# Tuning a helical minibinder against a green algal Rieske domain protein

The target is a Rieske domain-containing protein from Chlorophyta: MIAIAATRPALVRPQRRNSVRIQAAWTPTGVKDHEIGAAAGKKVVEIGGQRILLAAVGEEIKAVSNKCSHLGLPLVGKTPVFQAEVANGCVTCPAHGTKFDLTTGQPVGEWCPKMPNLPLIGKIGDTPKPLPTFEARIAESGEIEVNV

The starting design is a 94-residue minibinder: GEEISDEEARQLISILRRMITFLRIMLEEVGDELDPEDIKEWKKIIKKLKKVYRILVEMEGGIKNPPQAKILKKKLKLLRYLIEKIEDFIEELQ

Co-folded model of the target and the binder:
């Protein structure tokens, strides 16, 4: 028994965390926390080709994908009138009214309530899906960082 | 199939208007962020919309009110155009 344990000729090859894994990292957004308040409580940033919605919830910053999980349309879109509402710790997609909890990403209330019920096929995308969330923090500089 | 009442024609026109608005929003607001699963879902949506389009074209023939028939024909042409534009967009992503 002891001799078998003592005869392990080499350590298990330690994994090289840095060599083969895609790793989440705290990434500066270029946005200060006070700028969120001045921007009606929300702002979109792009990190690594991904658009992330930053939203103020009380004194915290929440980060979620800007891509609504219903049909992949943006929460904050290209036009000024296509803007998600942020209220009561939730975000409401402007396309079809799907609402998500900003902390958990879980759907809240009726799924896609404004999606028309089409004849013979019903509502398109009628399967609830969570919205991806990311950890966010306010660095010592006051800059918002997101762990993507 | 058969004759379409004026009330039924109004409902069809309303449905078609909502479908057109839905497709316009998709084209205007969609970015290049769609992943392969999103594209798969959009292809399924387009296939279903083409089926609905064909059904609505057949139902248009049962409309007896000429102004309603004219409106429906115009909106069906627009729906077809929008479906084709979304297909083109999806194809460019692949």
């Amino acid at each position: 028994m002891i001799a078998i344990a003592a005869t392990r000729p080499a350590l298990v090859r330690p994994q090289r965390r840095n060599s083969v894994r895609i790793q989440a990292a705290w990434t500066p957004t270029g946005v200060k926390d006070h700028e969120i308040g001045a921007a009606a409580g929300k702002k979109v940033v792009e990190i690594g080709g991904q658009r992330i919605l930053l939203a103020a919830v009380g004194e915290e910053i929440k980060a979620v994908s800007n891509k609504c999980s219903h049909l992949g349309l943006p929460l904050v879109g290209k036009t000024p009138v296509f803007q998600a509402e942020v209220a009561n710790g939730c975000v409401t997609c402007p396309a079809h009214g799907t609402k998500f909890d900003l902390t958990t990403g879980q759907p809240v209330g009726e799924w896609c309530p404004k999606m028309p019920n089409l004849p013979l096929i019903g509502k398109i995308g009628d399967t609830p899906k969570p919205l991806p969330t990311f950890e966010a923090r306010i660095a010592e500089s006051g800059e918002i960082e997101v762990n993507v | 199939g058969e004759e379409i009442s004026d009330e039924e024609a109004r409902q069809l026109i309303s449905i078609l208007r909502r479908m057109i608005t839905f497709l316009r929003i998709m084209l205007e607001e969609v970015g290049d962020e769609l992943d392969p699963e999103d594209i798969k879902e959009w292809k399924k949506i387009i296939k279903k919309l083409k089926k609905v389009y064909r059904i609505l074209v057949e139902m248009e023939g049962g409309i007896k009110n000429p102004p309603q028939a004219k409106i429906l024909k115009k909106k069906l042409k627009l729906l077809r155009y929008l479906i084709e534009k979304i297909e083109d967009f999806i194809e460019e992503l692949q």

The site is almost all loops. The binder's first helix lies across target Pro74, Lys78, Thr79, Phe82 and His96 and reaches the stretch from Met115 to Pro119. An acidic binder loop faces target Arg51 and Lys67, and the second helix runs past target Leu71, Leu73, Leu120, Ile121 and Ile124.

All structures and shifts in binding here come from computation, not measurement. Each round starts from the running best and is compared with it.

## Round 1: Leu34Phe and Asp38Ser

Computed binding goes down sharply, and the variant has no reliable pose. In the starting design, binder Leu34 rests against target Gly72, and binder Asp38 forms a salt bridge with target Lys67. Serine gives up the charge, and a phenyl ring may fit poorly against the target backbone, but the two effects cannot be separated.

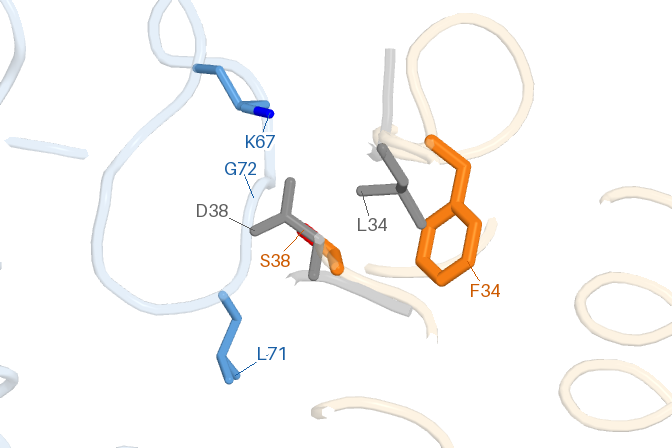
Leu34Phe and Asp38Ser laid onto the earlier pose near target Lys67, Leu71 and Gly72, with old side chains gray, new ones orange and target residues blue. Here and below, any dashes link polar atoms that lie close in one sampled model; the text goes by what most predictions agree on, which may be fewer bonds.

## Round 2: Glu29Arg and Glu41Asp

This pair sends computed binding down and leaves the binder's placement uncertain. Binder Glu29 normally lies against target Pro74 and Phe82 while hydrogen bonding to Thr79 and the Lys78 backbone. Arginine is bulkier, oppositely charged and a donor rather than an acceptor. Binder Glu41 has no lasting target contact, so position 29 is the likelier suspect, though it is not changed alone.

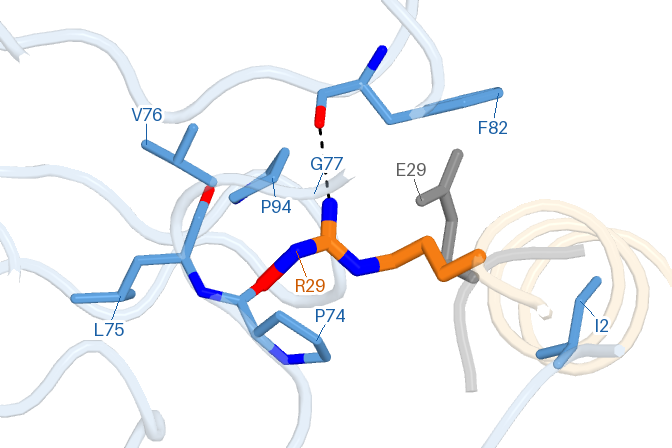
Glu29Arg, with target residues including Pro74, Val76, Gly77 and Phe82.

## Round 3: Glu29Asp and Leu34Gln

Computed binding goes down a long way, with no dependable pose. Aspartate keeps the charge at binder position 29 but has less reach toward target Lys78 and Thr79. Glutamine puts a polar amide where binder Leu34 meets target Gly72. Either could contribute.

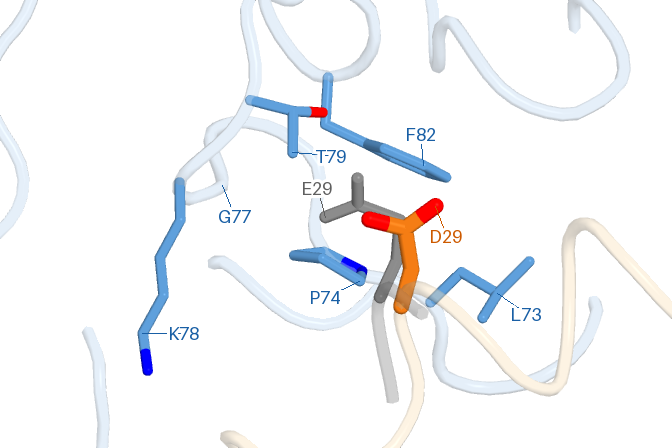
Glu29Asp beside target Pro74, Lys78, Thr79 and Phe82.

## Round 4: Glu28Asp and Glu41Asp

Computed binding stays about level. Binder Glu28 leans on target Thr79, whereas Asp28 only grazes Lys78, and position 41 makes no stable contact with either acid. Binder Phe22 and Ile25 pick up target Leu73, while some contacts, including those to target Met115 and Pro119, fade.

Since Glu41Asp is tolerated here, Glu29Arg looks more like the problem in round 2. The starting design remains the running best.

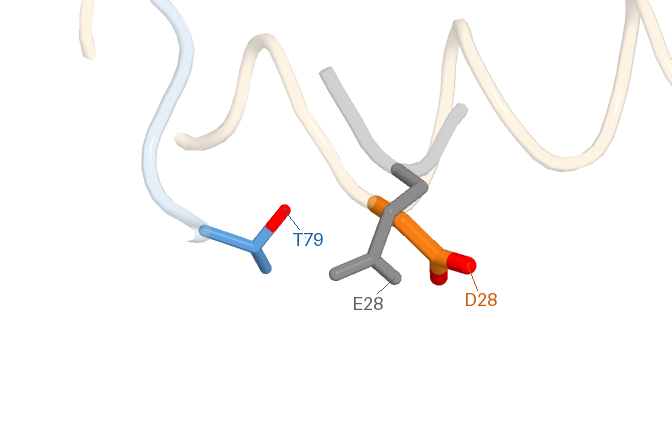
Glu28Asp next to target Thr79.

## Round 5: Glu28Asp

On its own, this change makes no real difference to computed binding and is not kept. Binder Asp28 again trades the Thr79 contact for a brush with target Lys78, and packing around target Leu71 and Leu73 reshuffles. The contact between binder Glu28 and target Thr79 appears dispensable.

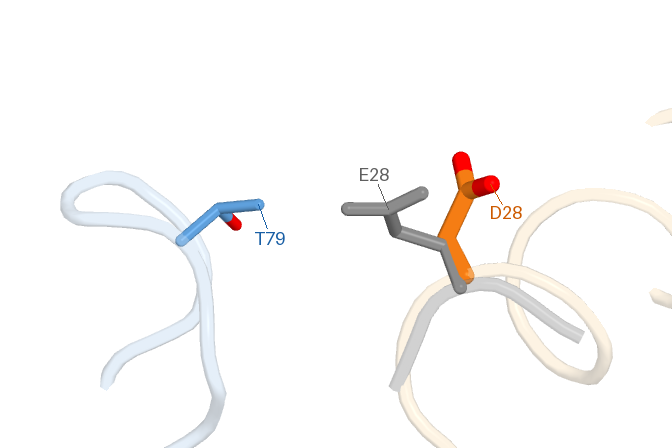
The single change Glu28Asp, with target Thr79.

## Round 6: Leu34Asn and Trp42Val

Computed binding goes down steeply, and no trustworthy pose emerges. Binder Trp42 normally hydrogen bonds to the backbone of target Leu71 and sits against Leu73. Valine is much smaller and has no side-chain donor, while asparagine makes binder position 34 polar beside target Gly72. Both disturb the same target loop, and their shares of the loss are unknown.

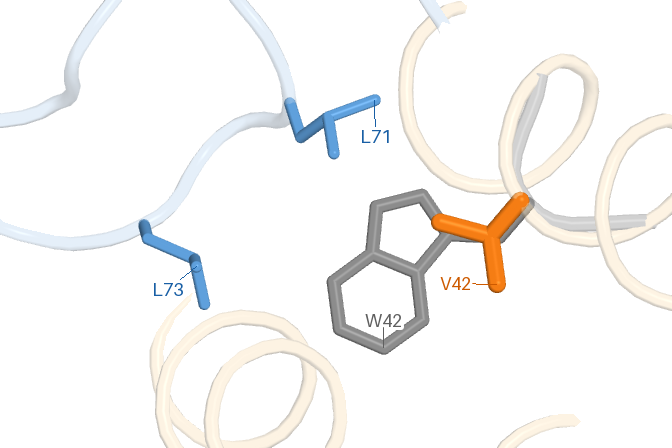
Trp42Val laid onto the earlier pose, near target Leu71 and Leu73.

## Round 7: Glu29Asp

With just this change, computed binding goes down and the pose becomes unreliable. The charge is unchanged, so the likely issue is geometry: binder Glu29 seems to need its full length to lie over target Pro74 and Phe82 and hydrogen bond to Lys78 and Thr79. The loss is smaller than in round 3, suggesting that Leu34Gln adds a cost there.

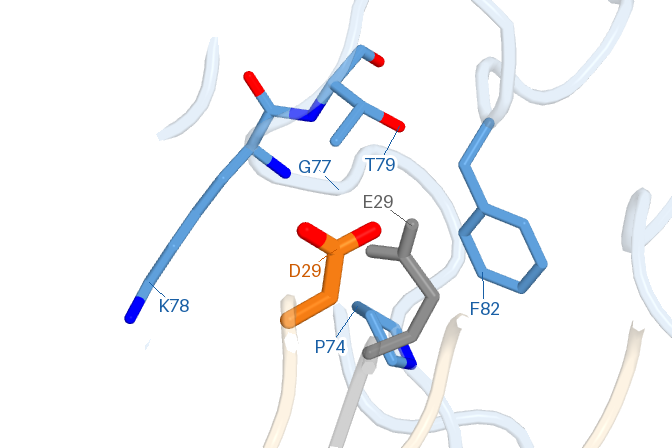
Glu29Asp with target Pro74, Gly77, Lys78, Thr79 and Phe82.

## Round 8: Glu33Gly and Leu34Val

Down goes computed binding. Binder Glu33 normally forms a salt bridge with target Arg51 and a backbone hydrogen bond with Lys67, and its neighbor Leu34 touches target Gly72. Neither replacement holds a contact, and binder Val30 also loses its backbone bond to target Lys78. A more flexible loop with shorter side chains probably lets go of this part of the site.

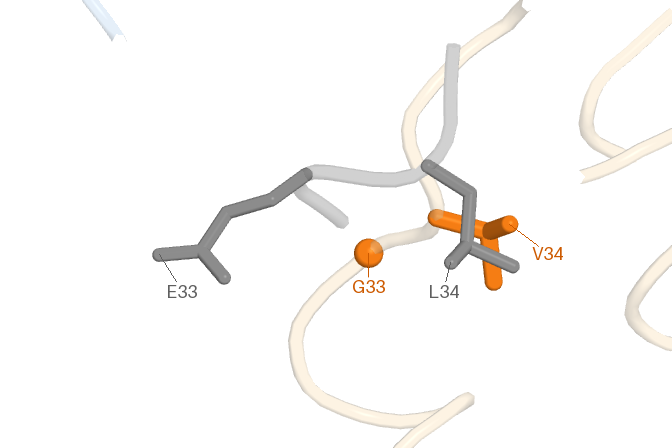
Glu33Gly and Leu34Val, with the old binder laid onto the new pose and no target residue close enough to draw.

## Round 9: Glu33Asp

Computed binding goes up, making this the running best. Binder Asp33 keeps both the salt bridge to target Arg51 and the backbone bond to Lys67, although it no longer packs against the arginine. Binder Asp32 now pairs with Arg51 too. The shorter side chain may let the neighboring acids share that positive charge.

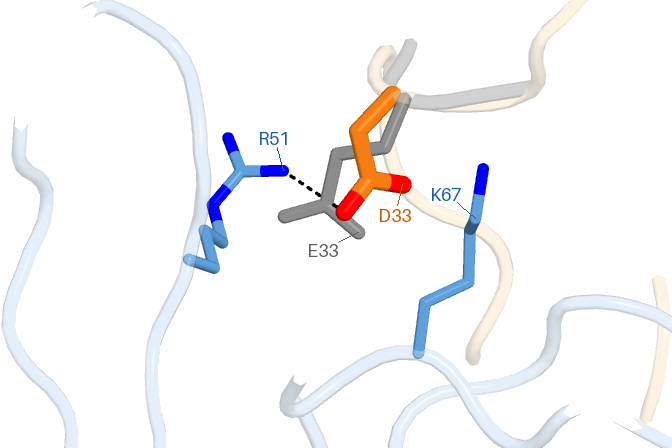
Glu33Asp with target Arg51 and Lys67.

## Round 10: Gly31Pro

The proline takes computed binding down. Binder Gly31 only skims target Lys78, and Pro31 only skims Gly72 and Pro74, so little changes directly. Further along the loop, however, binder Asp32 loses its salt bridge to target Arg51, and binder Asp33 loses its backbone bond to target Lys67. Proline's restricted backbone probably bends the loop out of a shape that glycine allows.

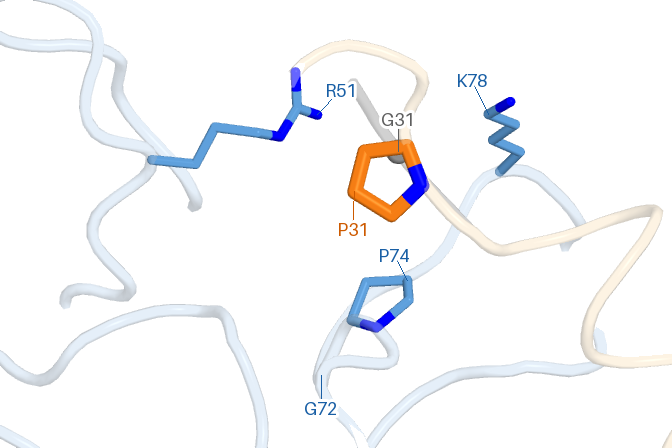
Gly31Pro near target Arg51, Gly72, Pro74 and Lys78.

## Round 11: Glu29Leu and Trp42Gln

Computed binding goes down heavily, without a credible pose. Leucine at binder position 29 cannot make the side-chain hydrogen bonds that glutamate offers target Lys78 and Thr79. Glutamine at binder position 42 removes a large nonpolar surface beside target Leu71 and Leu73. Either mismatch could account for the result.

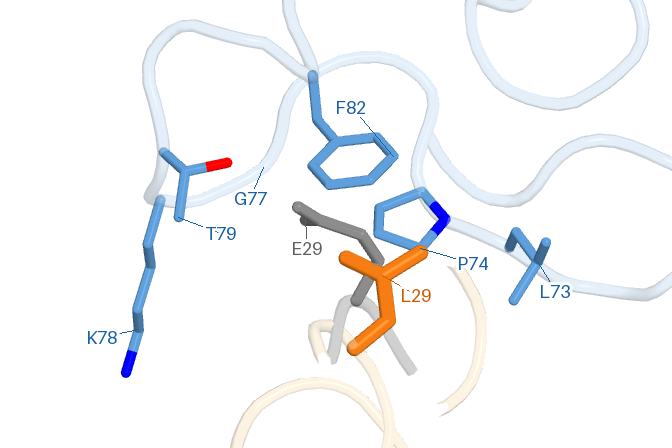
Glu29Leu among target Pro74, Lys78, Thr79 and Phe82.

## Round 12: Val30Leu and Asp32Tyr

Together these move computed binding down. Binder Leu30 keeps the backbone bond to target Lys78 and adds packing on Leu73, which binder Met26 also gains and Trp42 loses. Binder Tyr32 finds no lasting partner, so the salt bridge from Asp32 to target Arg51 is gone. The new packing may not repay that loss, but neither change is tested alone.

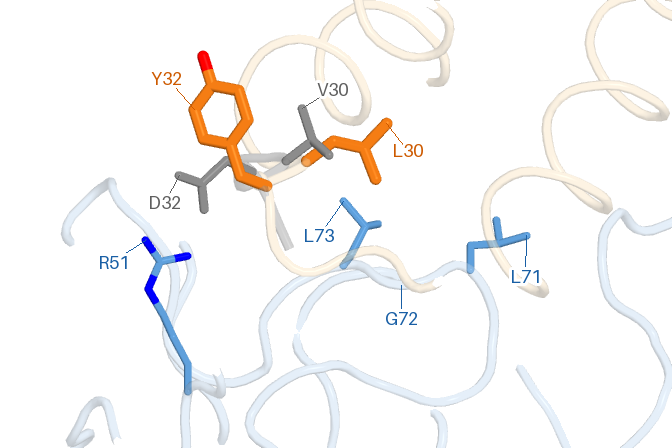
Val30Leu and Asp32Tyr with target Arg51, Leu71, Gly72 and Leu73.

## Round 13: Ile45Met and Val52Tyr

Computed binding goes up by a wide margin, and both changes join Asp33 in the running best. Binder Val52 touches only target Ile121, whereas Tyr52 spans Leu118 and Ile121. Binder Met45 keeps the isoleucine's contact with target Ile124 but gives up Leu71. Nearby, binder Met19 gains target Pro116 and Ile124.

This target loop is rich in nonpolar side chains, and a broad ring together with a flexible methionine plausibly covers it better. The gain belongs to the pair.

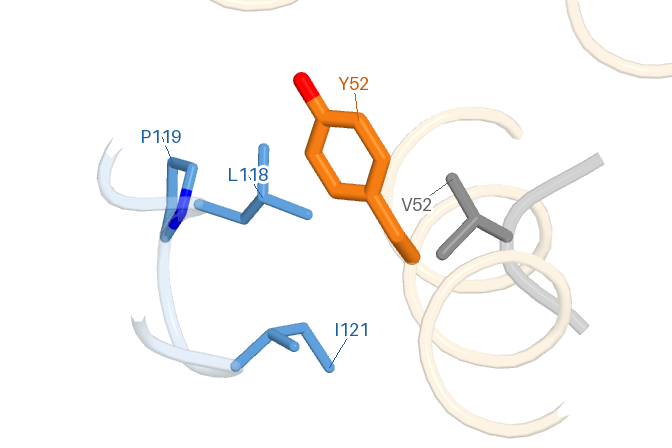
Val52Tyr against target Leu118, Pro119 and Ile121.

## Round 14: Trp42Leu

Computed binding is essentially unmoved, and the running best keeps its tryptophan. On this background, binder Trp42 hydrogen bonds to the backbone of target Leu71 but no longer lies against Leu73. Leu42 replaces that bond with packing on Leu71. The hydrogen bond therefore seems optional when a suitable nonpolar contact takes its place.

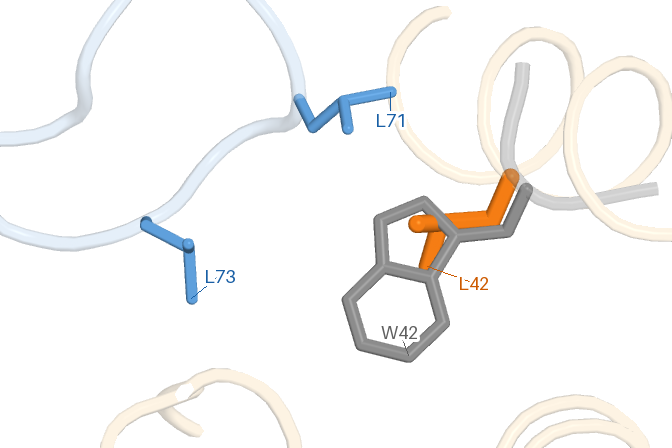
Trp42Leu beside target Leu71 and Leu73.

## Round 15: Phe22Lys and Asp33Glu

With these two, computed binding goes up, and both enter the running best. Binder Phe22 sits among target Leu71, Leu73, His96 and Met115. Lys22 keeps His96, lies along Lys114 and Pro116, and hydrogen bonds to the backbone of Ala95. Lysine may suit this spot because its carbon chain can pack while its amine reaches a carbonyl.

Binder position 33 returns to glutamate, keeping its bonds to target Arg51 and Lys67 and regaining packing on the arginine. Some contacts elsewhere lapse, including a salt bridge between binder Glu41 and target Lys129. Round 9 favored aspartate, which hints that the lysine helps, but neither change is isolated on this background.

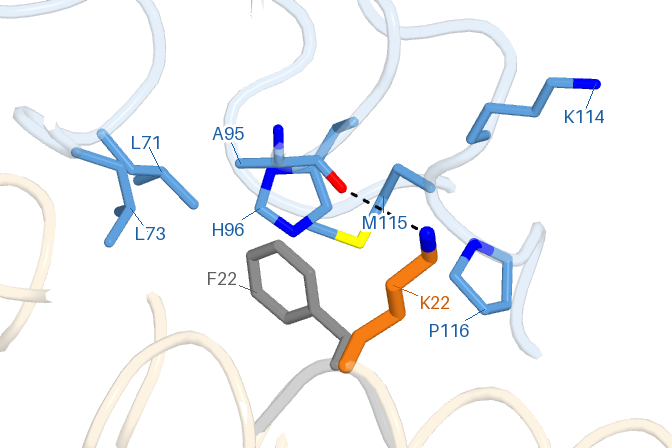
Phe22Lys with target Leu71, Leu73, Ala95, His96, Lys114, Met115 and Pro116.

## Round 16: Asp38Ile and Trp42Lys

The result is a large step down in computed binding, with no convincing pose. Isoleucine cannot replace the salt bridge from binder Asp38 to target Lys67. Lysine at binder position 42 brings a positive charge to target Leu71, in the same neighborhood as Lys67. The pair probably spoils both the charge match and the local fit.

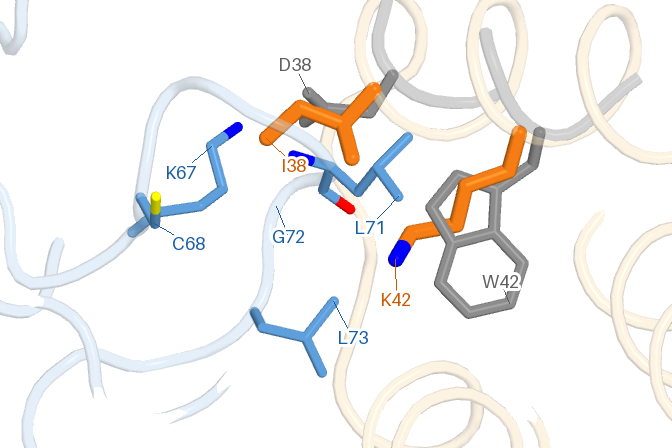
Asp38Ile and Trp42Lys laid onto the earlier pose near target Lys67, Leu71, Gly72 and Leu73.

## Round 17: Glu29Asp

On this background too, computed binding goes down. Binder Glu29 contacts target Pro74, Gly77, Lys78, Thr79 and Phe82, with hydrogen bonds to the Lys78 and Thr79 backbone. Asp29 retains only a hydrogen bond to Thr79 and packing on Phe82, and binder Val30 loses its backbone bond to target Lys78. This supports the inference from round 7 that aspartate is too short.

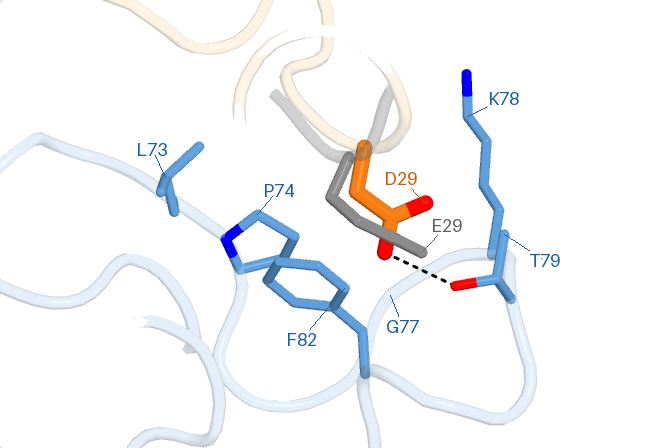
Glu29Asp near target Leu73, Pro74, Gly77, Lys78, Thr79 and Phe82.

## The resulting design and what the target asks for

The overall best is the design from round 15: GEEISDEEARQLISILRRMITKLRIMLEEVGDELDPEDIKEWKKMIKKLKKYYRILVEMEGGIKNPPQAKILKKKLKLLRYLIEKIEDFIEELQ

It differs from the start by Phe22Lys, Ile45Met and Val52Tyr. Its predicted binding is far stronger, and its interface is modelled with confidence.

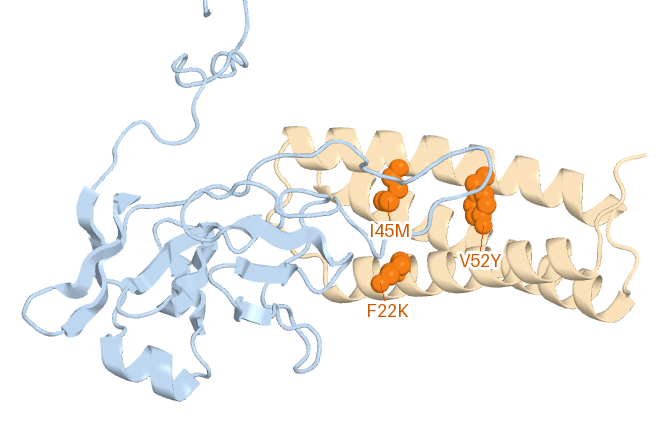
The whole final complex, with the target pale blue, the binder pale orange and side chains that differ from the start as orange spheres.

On the binder's first helix, the predictions favor glutamate at 29, long enough to reach the backbone of target Lys78 and Thr79. Aspartate lowers computed binding, as do pairs containing arginine or leucine there. Lysine at 22, reaching target Ala95, is favored in the combination tested, with binder Met19 and Met26 supplying nonpolar packing.

In and just after the binder's loop, they favor glycine over proline at 31, either acid at 33 facing target Arg51, and aspartate at 38 facing target Lys67. Leucine is the safest choice at 34. Every variant altering 34 or 38 loses computed binding, though always with a second change present.

On the second helix, they favor Met45 and Tyr52 together against target Leu118, Ile121 and Ile124. Position 42 accepts tryptophan or leucine, while valine, glutamine and lysine appear only in pairs that fare badly. Above all, the predictions favor covering the target's nonpolar loop without shortening Glu29 or stripping the acids that face Arg51 and Lys67.